User: The target is the UPF0235 protein LCM4573_19250 from Pseudomonadota: MSRPYSRQSDHVRLSIRLTPNARRDGFDEIEIGADGEAYLKARVTEVPEGGKANKALIVLLAGKLKRPKSSISILSGETARKKILRIDGDPEEIMERLEAALRG
The starting binder is a nanobody: QVKLEESGGGLVQAGGSLRLSCAASGRTFSILIMGWFRQTPGKERELVAAILIRIDSTHYADSVKGRFTISRDNAKSTVYLQMNSLKPEDTAVYYCAAADYDPNKSYWGPGTQVTVSS

Here is the predicted structure of the unmutated complex.
């Protein structure tokens, strides 16, 4: 079983499954696959080409977490649906904001 | 760290019910997710149900939706799997699993056998 996000000393790592070409931007639920992989599902209206969906994902996260776009980067999966993102800052604050957004 | 111990397995007739328990001990404060997997011989483990502890979000395999319910104790150290309307195809070893956010590890219990007779 994996985790959808993890604490590091000065950042959080977040596992995302990104759906481009959606009807609207937003987070869905945590998805847990049959193999136990856990990730946050996210939707953006942007197309995948030219990094547009990735940029839209970063904007979406920045707004939800009330953090600068510059604090968010893609660690892996730049061209894949499943991505790992880095969110710089106080890990406890970031996890609290992420959890609040997921509770609704 | 974290040790997981399952209980509640056994033999039951089809249509019957069982309640599995998983107690977590040790450094449990950073557990994010707990859940249940099952495995039949010759097949890969498959997720049955999981709960995200900090947000109380539940997830179920399609094959068990409406029949199984995952829940947790208020103390957050124990999770339960209520298994109703059991079918022979639910026969498997059931494993409790957990994952934490610090030190980013996954944990497994030793497993408990569930056998559903027709």
């Amino acid at each position: 079983m994996s985790r959808p996000y993890s604490r590091q000393s000065d950042h959080v790592r977040l596992s995302i499954r990104l759906t481009p070409n959606a009807r609207r931007d937003g987070f869905d639920e945590i998805e847990i696959g049959a193999d136990g992989e856990a990730y946050l599902k996210a939707r953006v209206t942007e197309v995948p080409e030219g990094g547009k969906a990735n940029k839209a994902l970063i904007v979406l996260l920045a707004g939800k977490l009330k953090r600068p776009k510059s604090s968010i980067s893609i660690l892996s999966g730049e061209t894949a649906r499943k991505k790992i993102l880095r969110i710089d800052g106080d890990p406890e604050e970031i996890m609290e904001r992420l959890e609040a957004a997921l509770r609704g | 760290q974290v040790k997981l111990e399952e209980s509640g397995g056994g033999l039951v007739q089809a249509g019957g019910s069982l309640r599995l328990s998983c107690a977590a001990s040790g450094r449990t404060f950073s557990i994010l997710i707990m859940g249940w997997f099952r495995q039949t011989p010759g097949k890969e483990r498959e997720l049955v149900a999981a709960i995200l502890i900090r947000i109380d979000s539940t997830h179920y395999a399609d094959s068990v939706k409406g029949r199984f319910t995952i829940s947790r104790d208020n103390a957050k150290s124990t999770v339960y799997l209520q298994m109703n309307s059991l079918k022979p195809e639910d026969t498997a070893v059931y494993y409790c699993a957990a994952a934490d956010y610090d030190p980013n590890k996954s944990y497994w219990g030793p497993g408990t056998q569930v056998t559903v007779s027709s």
How does it sit?

Advisor: With each chain numbered sequentially, CDR3 lies along the target's N-terminal stretch, including M1, R3 and R7. CDR2 covers target P4, I30 and I32 and reaches the helix carrying E99, L102 and R103. CDR1 and framework residues add contacts around target M1, Y5 and I32. All structures and outcomes here are computed predictions, untested by experiment.

User: The first trial makes the binder substitutions H59Q, D102N and K105S. Would this variant outcompete the starting design?

Advisor: No, it is predicted to lose. In CDR2, Q59 gains a hydrogen bond to the target's I32 backbone, and in CDR3, S105 adds one to target R3. However, N102 gives up the salt bridge with target R7, and framework L47 leaves target A34. The lost charge pair may matter, but no substitution is isolated.

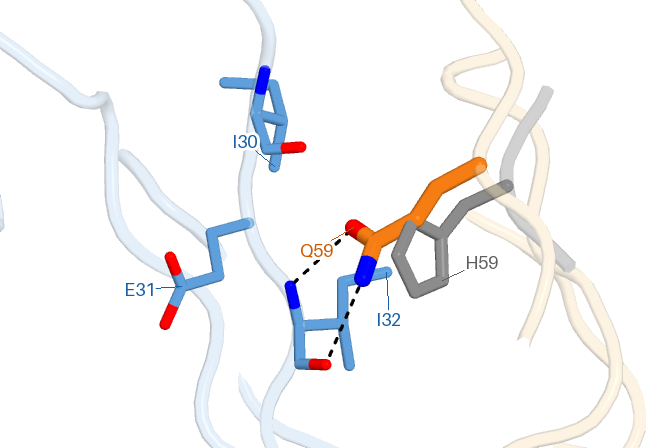
H59Q beside target I30, E31 and I32, with the old side chain gray, the new one orange and target residues blue. The close-ups each come from a single predicted structure, whose polar contacts are dashed; the discussion ignores those that don't recur across predictions.

User: Could R54Y with N104D cost the binder some grip?

Advisor: Yes, the predicted grip loosens greatly. Y54 still touches target E99 but cannot keep arginine's salt bridge, while D104 loses asparagine's contacts with target R3. Either loss could contribute.

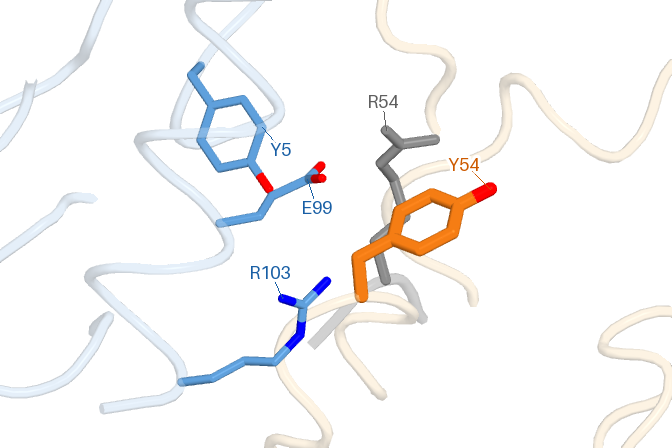
R54Y with target Y5, E99 and R103.

User: How do A50V, R54Q and N104V change affinity?

Advisor: They probably lower it sharply, and no reliable complex is predicted. A50 only grazed target I32. Glutamine removes the charge facing target E99, and valine puts a nonpolar branch beside target R3, but the cause remains uncertain.

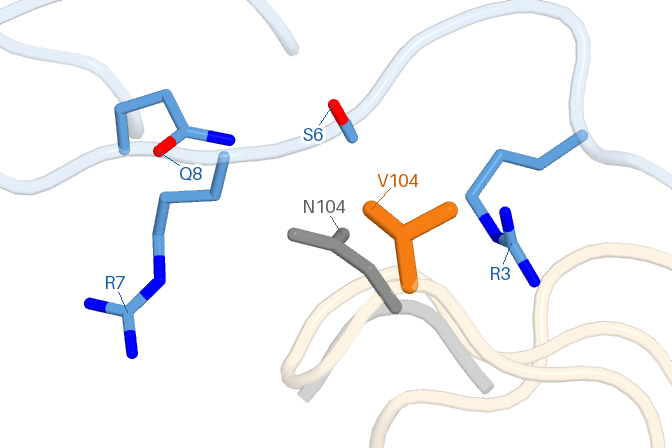
N104V laid onto the earlier pose, with target R3, S6, R7 and Q8.

User: Is R54S with S106D affinity-enhancing, affinity-reducing or neutral?

Advisor: Affinity-enhancing, by prediction. S54 trades the salt bridge for hydrogen bonds to target E99 and R103. In CDR3, D106 keeps its bond to the target's M1 backbone and turns a hydrogen bond with R3 into a salt bridge. Binder Y101 also gains a hydrogen bond to E99. Arginine at 54 is therefore dispensable here, and this pair joins the best design so far.

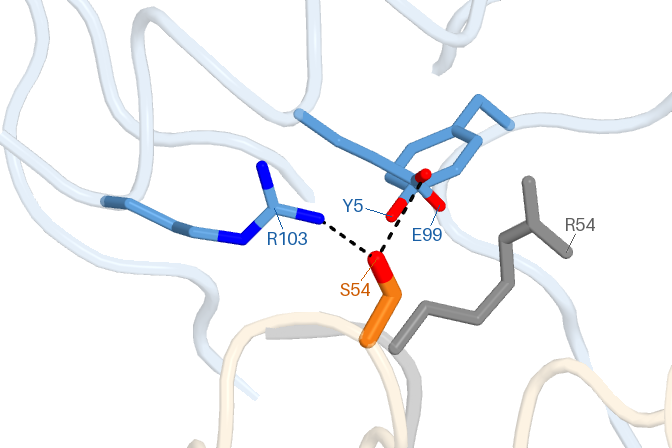
R54S with target Y5, E99 and R103.

User: Could adding L52F give a tighter hold?

Advisor: Yes, the predicted hold is tighter. In this background, CDR2's L52 rests only against target I30, whereas F52 spans P4, I30 and I32. The broad ring seems to cover this nonpolar patch more fully. It carries forward.

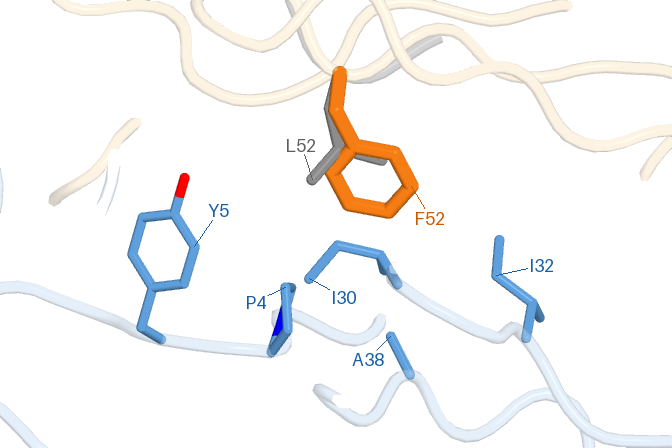
L52F with target P4, Y5, I30, I32 and A38.

User: Does the binder bind better with S30G?

Advisor: No, predicted binding is about the same. Neither residue at this CDR1 position makes lasting contact with the target. Serine stays.

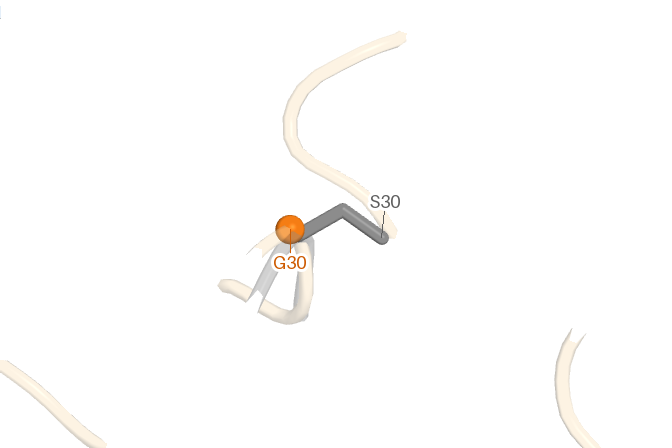
S30G, with no target residue close enough to draw.

User: Would F52R, H59Y and D100F together outcompete the best design so far?

Advisor: No, they are predicted to lose badly, with no dependable placement on the target. F52 and H59 both lay against target I32, and D100's backbone bonded to target R3. Putting arginine's charge on the nonpolar patch is a plausible problem, though the other substitutions could contribute.

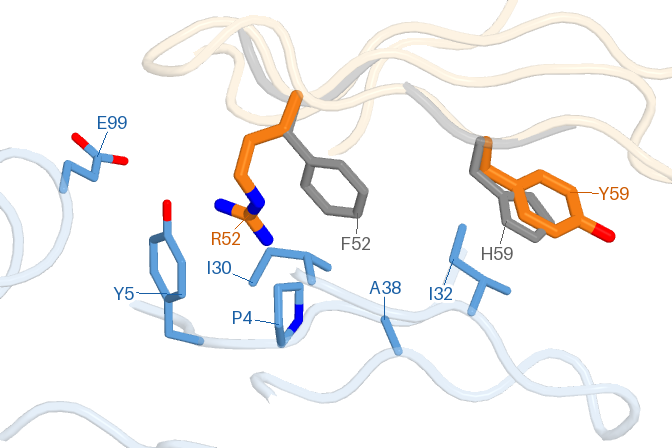
F52R and H59Y laid onto the earlier pose, with target P4, Y5, I30, I32, A38 and E99.

User: Could I33M, D56G and Y101W cost some grip?

Advisor: No, the modelled grip tightens. W101 keeps tyrosine's backbone pairing with target R7 and its contacts with M95 and E99, leaving Y5 but reaching E92 and E96 along the helix. In CDR1, M33 touches target M1 as isoleucine did. Position 56 makes no stable contact either way, but neighbouring S57 now bonds to the target's I30 backbone, perhaps because glycine frees the loop. Credit cannot be divided, and all three carry forward.

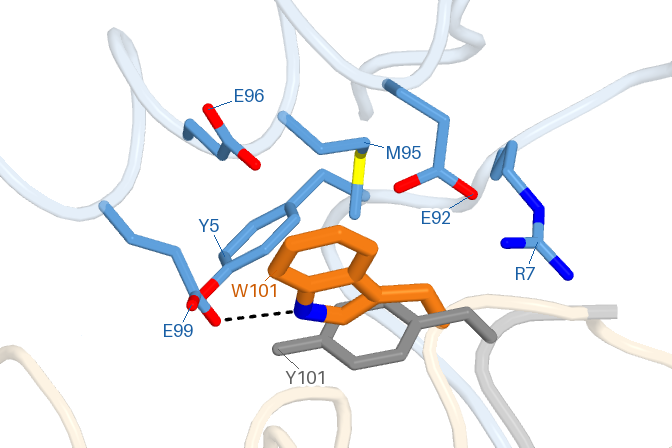
Y101W with target Y5, R7, E92, M95, E96 and E99.

User: How does returning to leucine with F52L change affinity now?

Advisor: It probably lowers it substantially. L52 touches target Y5 and I30 but gives up P4 and I32. Binder I55 also leaves target E29 and I30, and S54 loses its bond to target R103. The ring may both cover the patch and position CDR2.

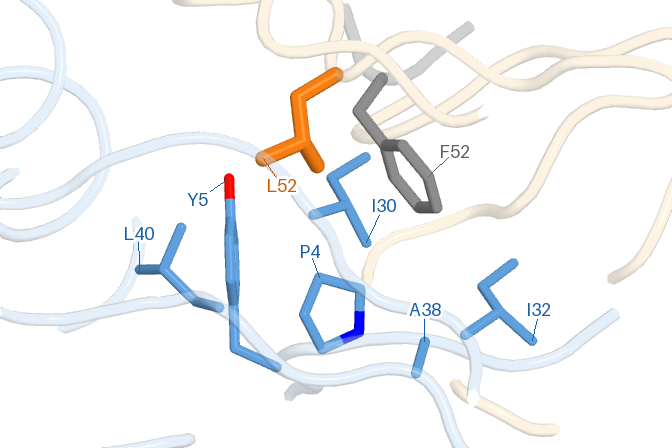
F52L with target P4, Y5, I30, I32, A38 and L40.

User: How would you classify S54E with P103I?

Advisor: As strongly affinity-reducing in the prediction, which finds no convincing bound arrangement. S54 sat against target E99, which could repel a glutamate. P103 touched target S6, and its rigid ring may shape CDR3.

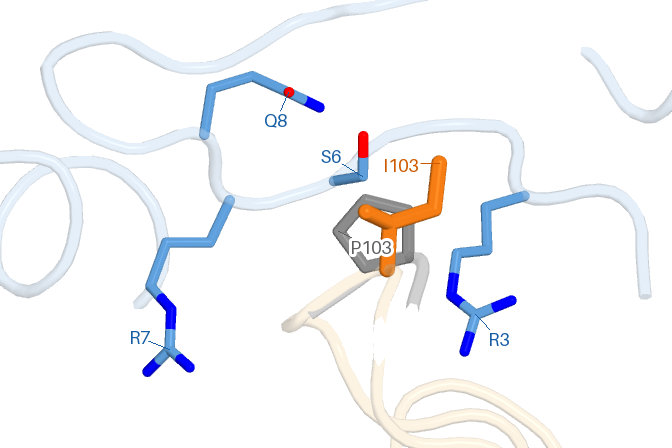
P103I laid onto the earlier pose, with target R3, S6, R7 and Q8.

User: Could A97F with D106I give a tighter hold?

Advisor: No, a much looser hold is expected, and the docking becomes uncertain. Both original residues touched target M1. Phenylalanine may crowd it, while isoleucine cannot keep aspartate's salt bridge with target R3.

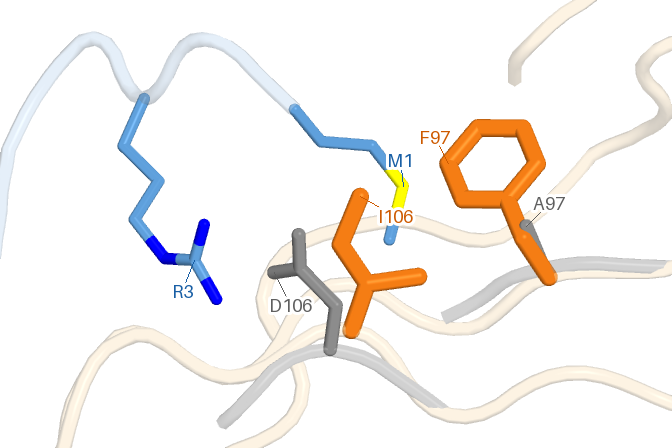
D106I and A97F laid onto the earlier pose, with target M1 and R3.

User: Does it bind better with S54D, I55N and W101V?

Advisor: No, predicted binding is far worse, with no trustworthy complex. Aspartate would face the like charge of target E99, asparagine replaces a nonpolar contact with target I30 and L102, and valine is much smaller than the tryptophan covering the helix. Any of these could hurt.

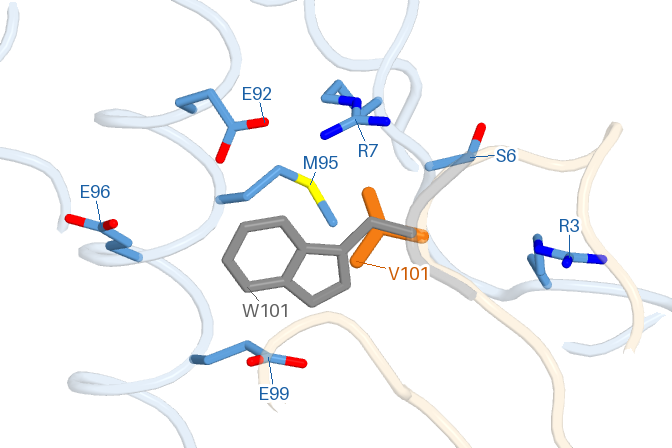
W101V laid onto the earlier pose, with target R3, S6, R7, E92, M95, E96 and E99.

User: Would K105W outcompete the best design so far?

Advisor: No, it is predicted to lose heavily and has no clear binding position. K105 bonded to target R3 through its backbone and sat near the like charge of R7. Removing that charge might seem helpful, so the contacts do not explain the result. Tryptophan may be too bulky here.

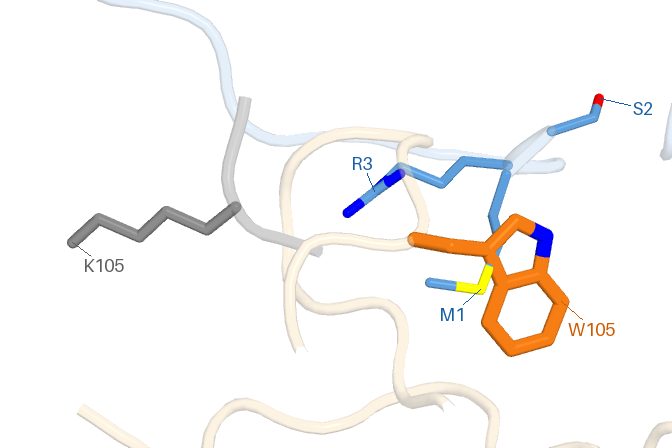
K105W laid onto the earlier pose, with target M1, S2 and R3.

User: Could Y107F cost some grip?

Advisor: No, the predicted grip stays about as before. Both rings merely brush target M1 at the end of CDR3, so the hydroxyl seems unimportant. Tyrosine stays.

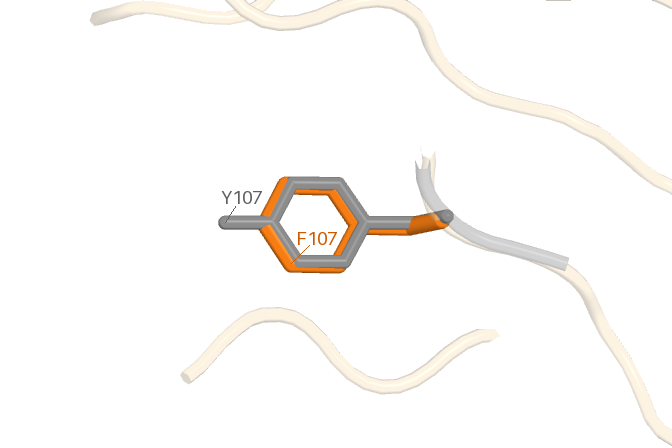
Y107F, with no target residue close enough to draw.

User: How do I55V, S57K and A99Y change affinity?

Advisor: They probably lower it greatly, leaving no credible docked structure. I55 touched target E29, I30 and L102, and S57 bonded to the I30 backbone. Valine shortens one contact, and lysine may disrupt the other. Tyrosine could crowd target M1 and R3, where alanine fitted.

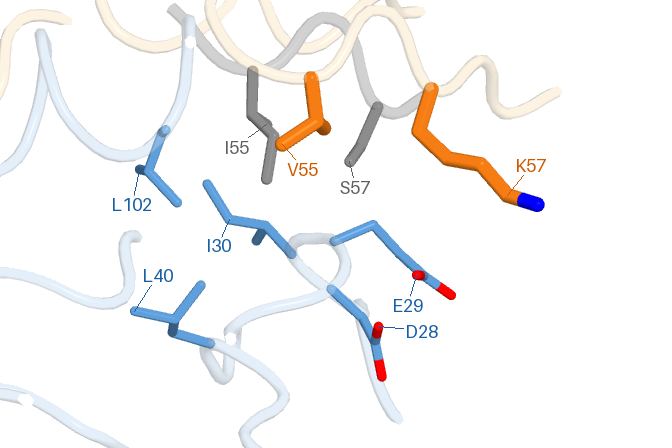
I55V and S57K with target D28, E29, I30, L40 and L102.

User: How would you classify L32R?

Advisor: As markedly affinity-reducing, by prediction. In CDR1, leucine lay against target R3 and Y5. Arginine instead forms a salt bridge with target E99, while binder I55 and S57 lose contacts with target I30. The new charge pair apparently fails to repay that disruption.

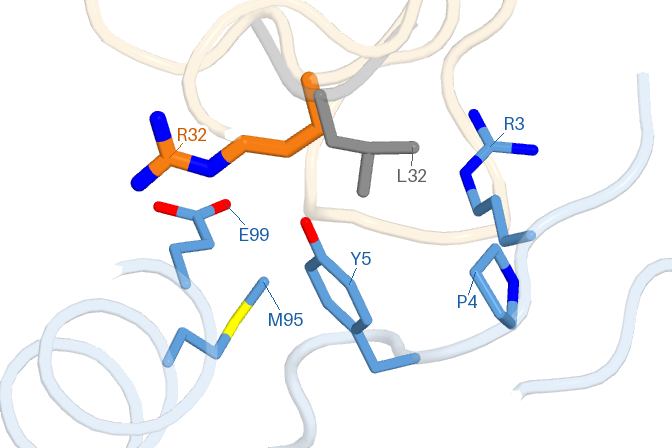
L32R with target R3, P4, Y5, M95 and E99.

User: Which design comes out best overall?

Advisor: The one carrying I33M, L52F, R54S, D56G, Y101W and S106D. It is predicted to bind far better than the start, with a confidently modelled interface.
Its sequence is: QVKLEESGGGLVQAGGSLRLSCAASGRTFSILMMGWFRQTPGKERELVAAIFISIGSTHYADSVKGRFTISRDNAKSTVYLQMNSLKPEDTAVYYCAAADWDPNKDYWGPGTQVTVSS

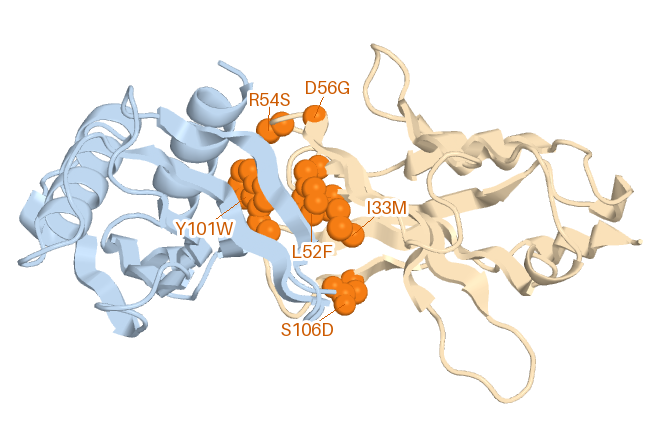
The final complex, with the target pale blue, the binder pale orange and side chains that differ from the start as orange spheres.

User: What does this target want from a binder?

Advisor: The predictions favor covering three areas. At the target's N-terminal stretch, binder D106 and D102 pair with R3 and R7, supported by CDR3 backbone hydrogen bonds, small alanines at 97 and 99, and nonpolar L32 and M33. The target's P4, I30 and I32 patch suits an aromatic ring at binder 52, with nonpolar I55 and hydrogen-bonding S57 alongside. The helix spanning target E92 to R103 suits a large aromatic at binder 101 and a small polar residue at 54.

Single substitutions support keeping F52 and avoiding arginine at 32 or tryptophan at 105, while S30G and Y107F look neutral. More tentatively, since the evidence comes from combined substitutions, the predictions favor avoiding acids at 54, charge at 52, bulk at 97 and 99, and loss of the aspartates at 102 and 106.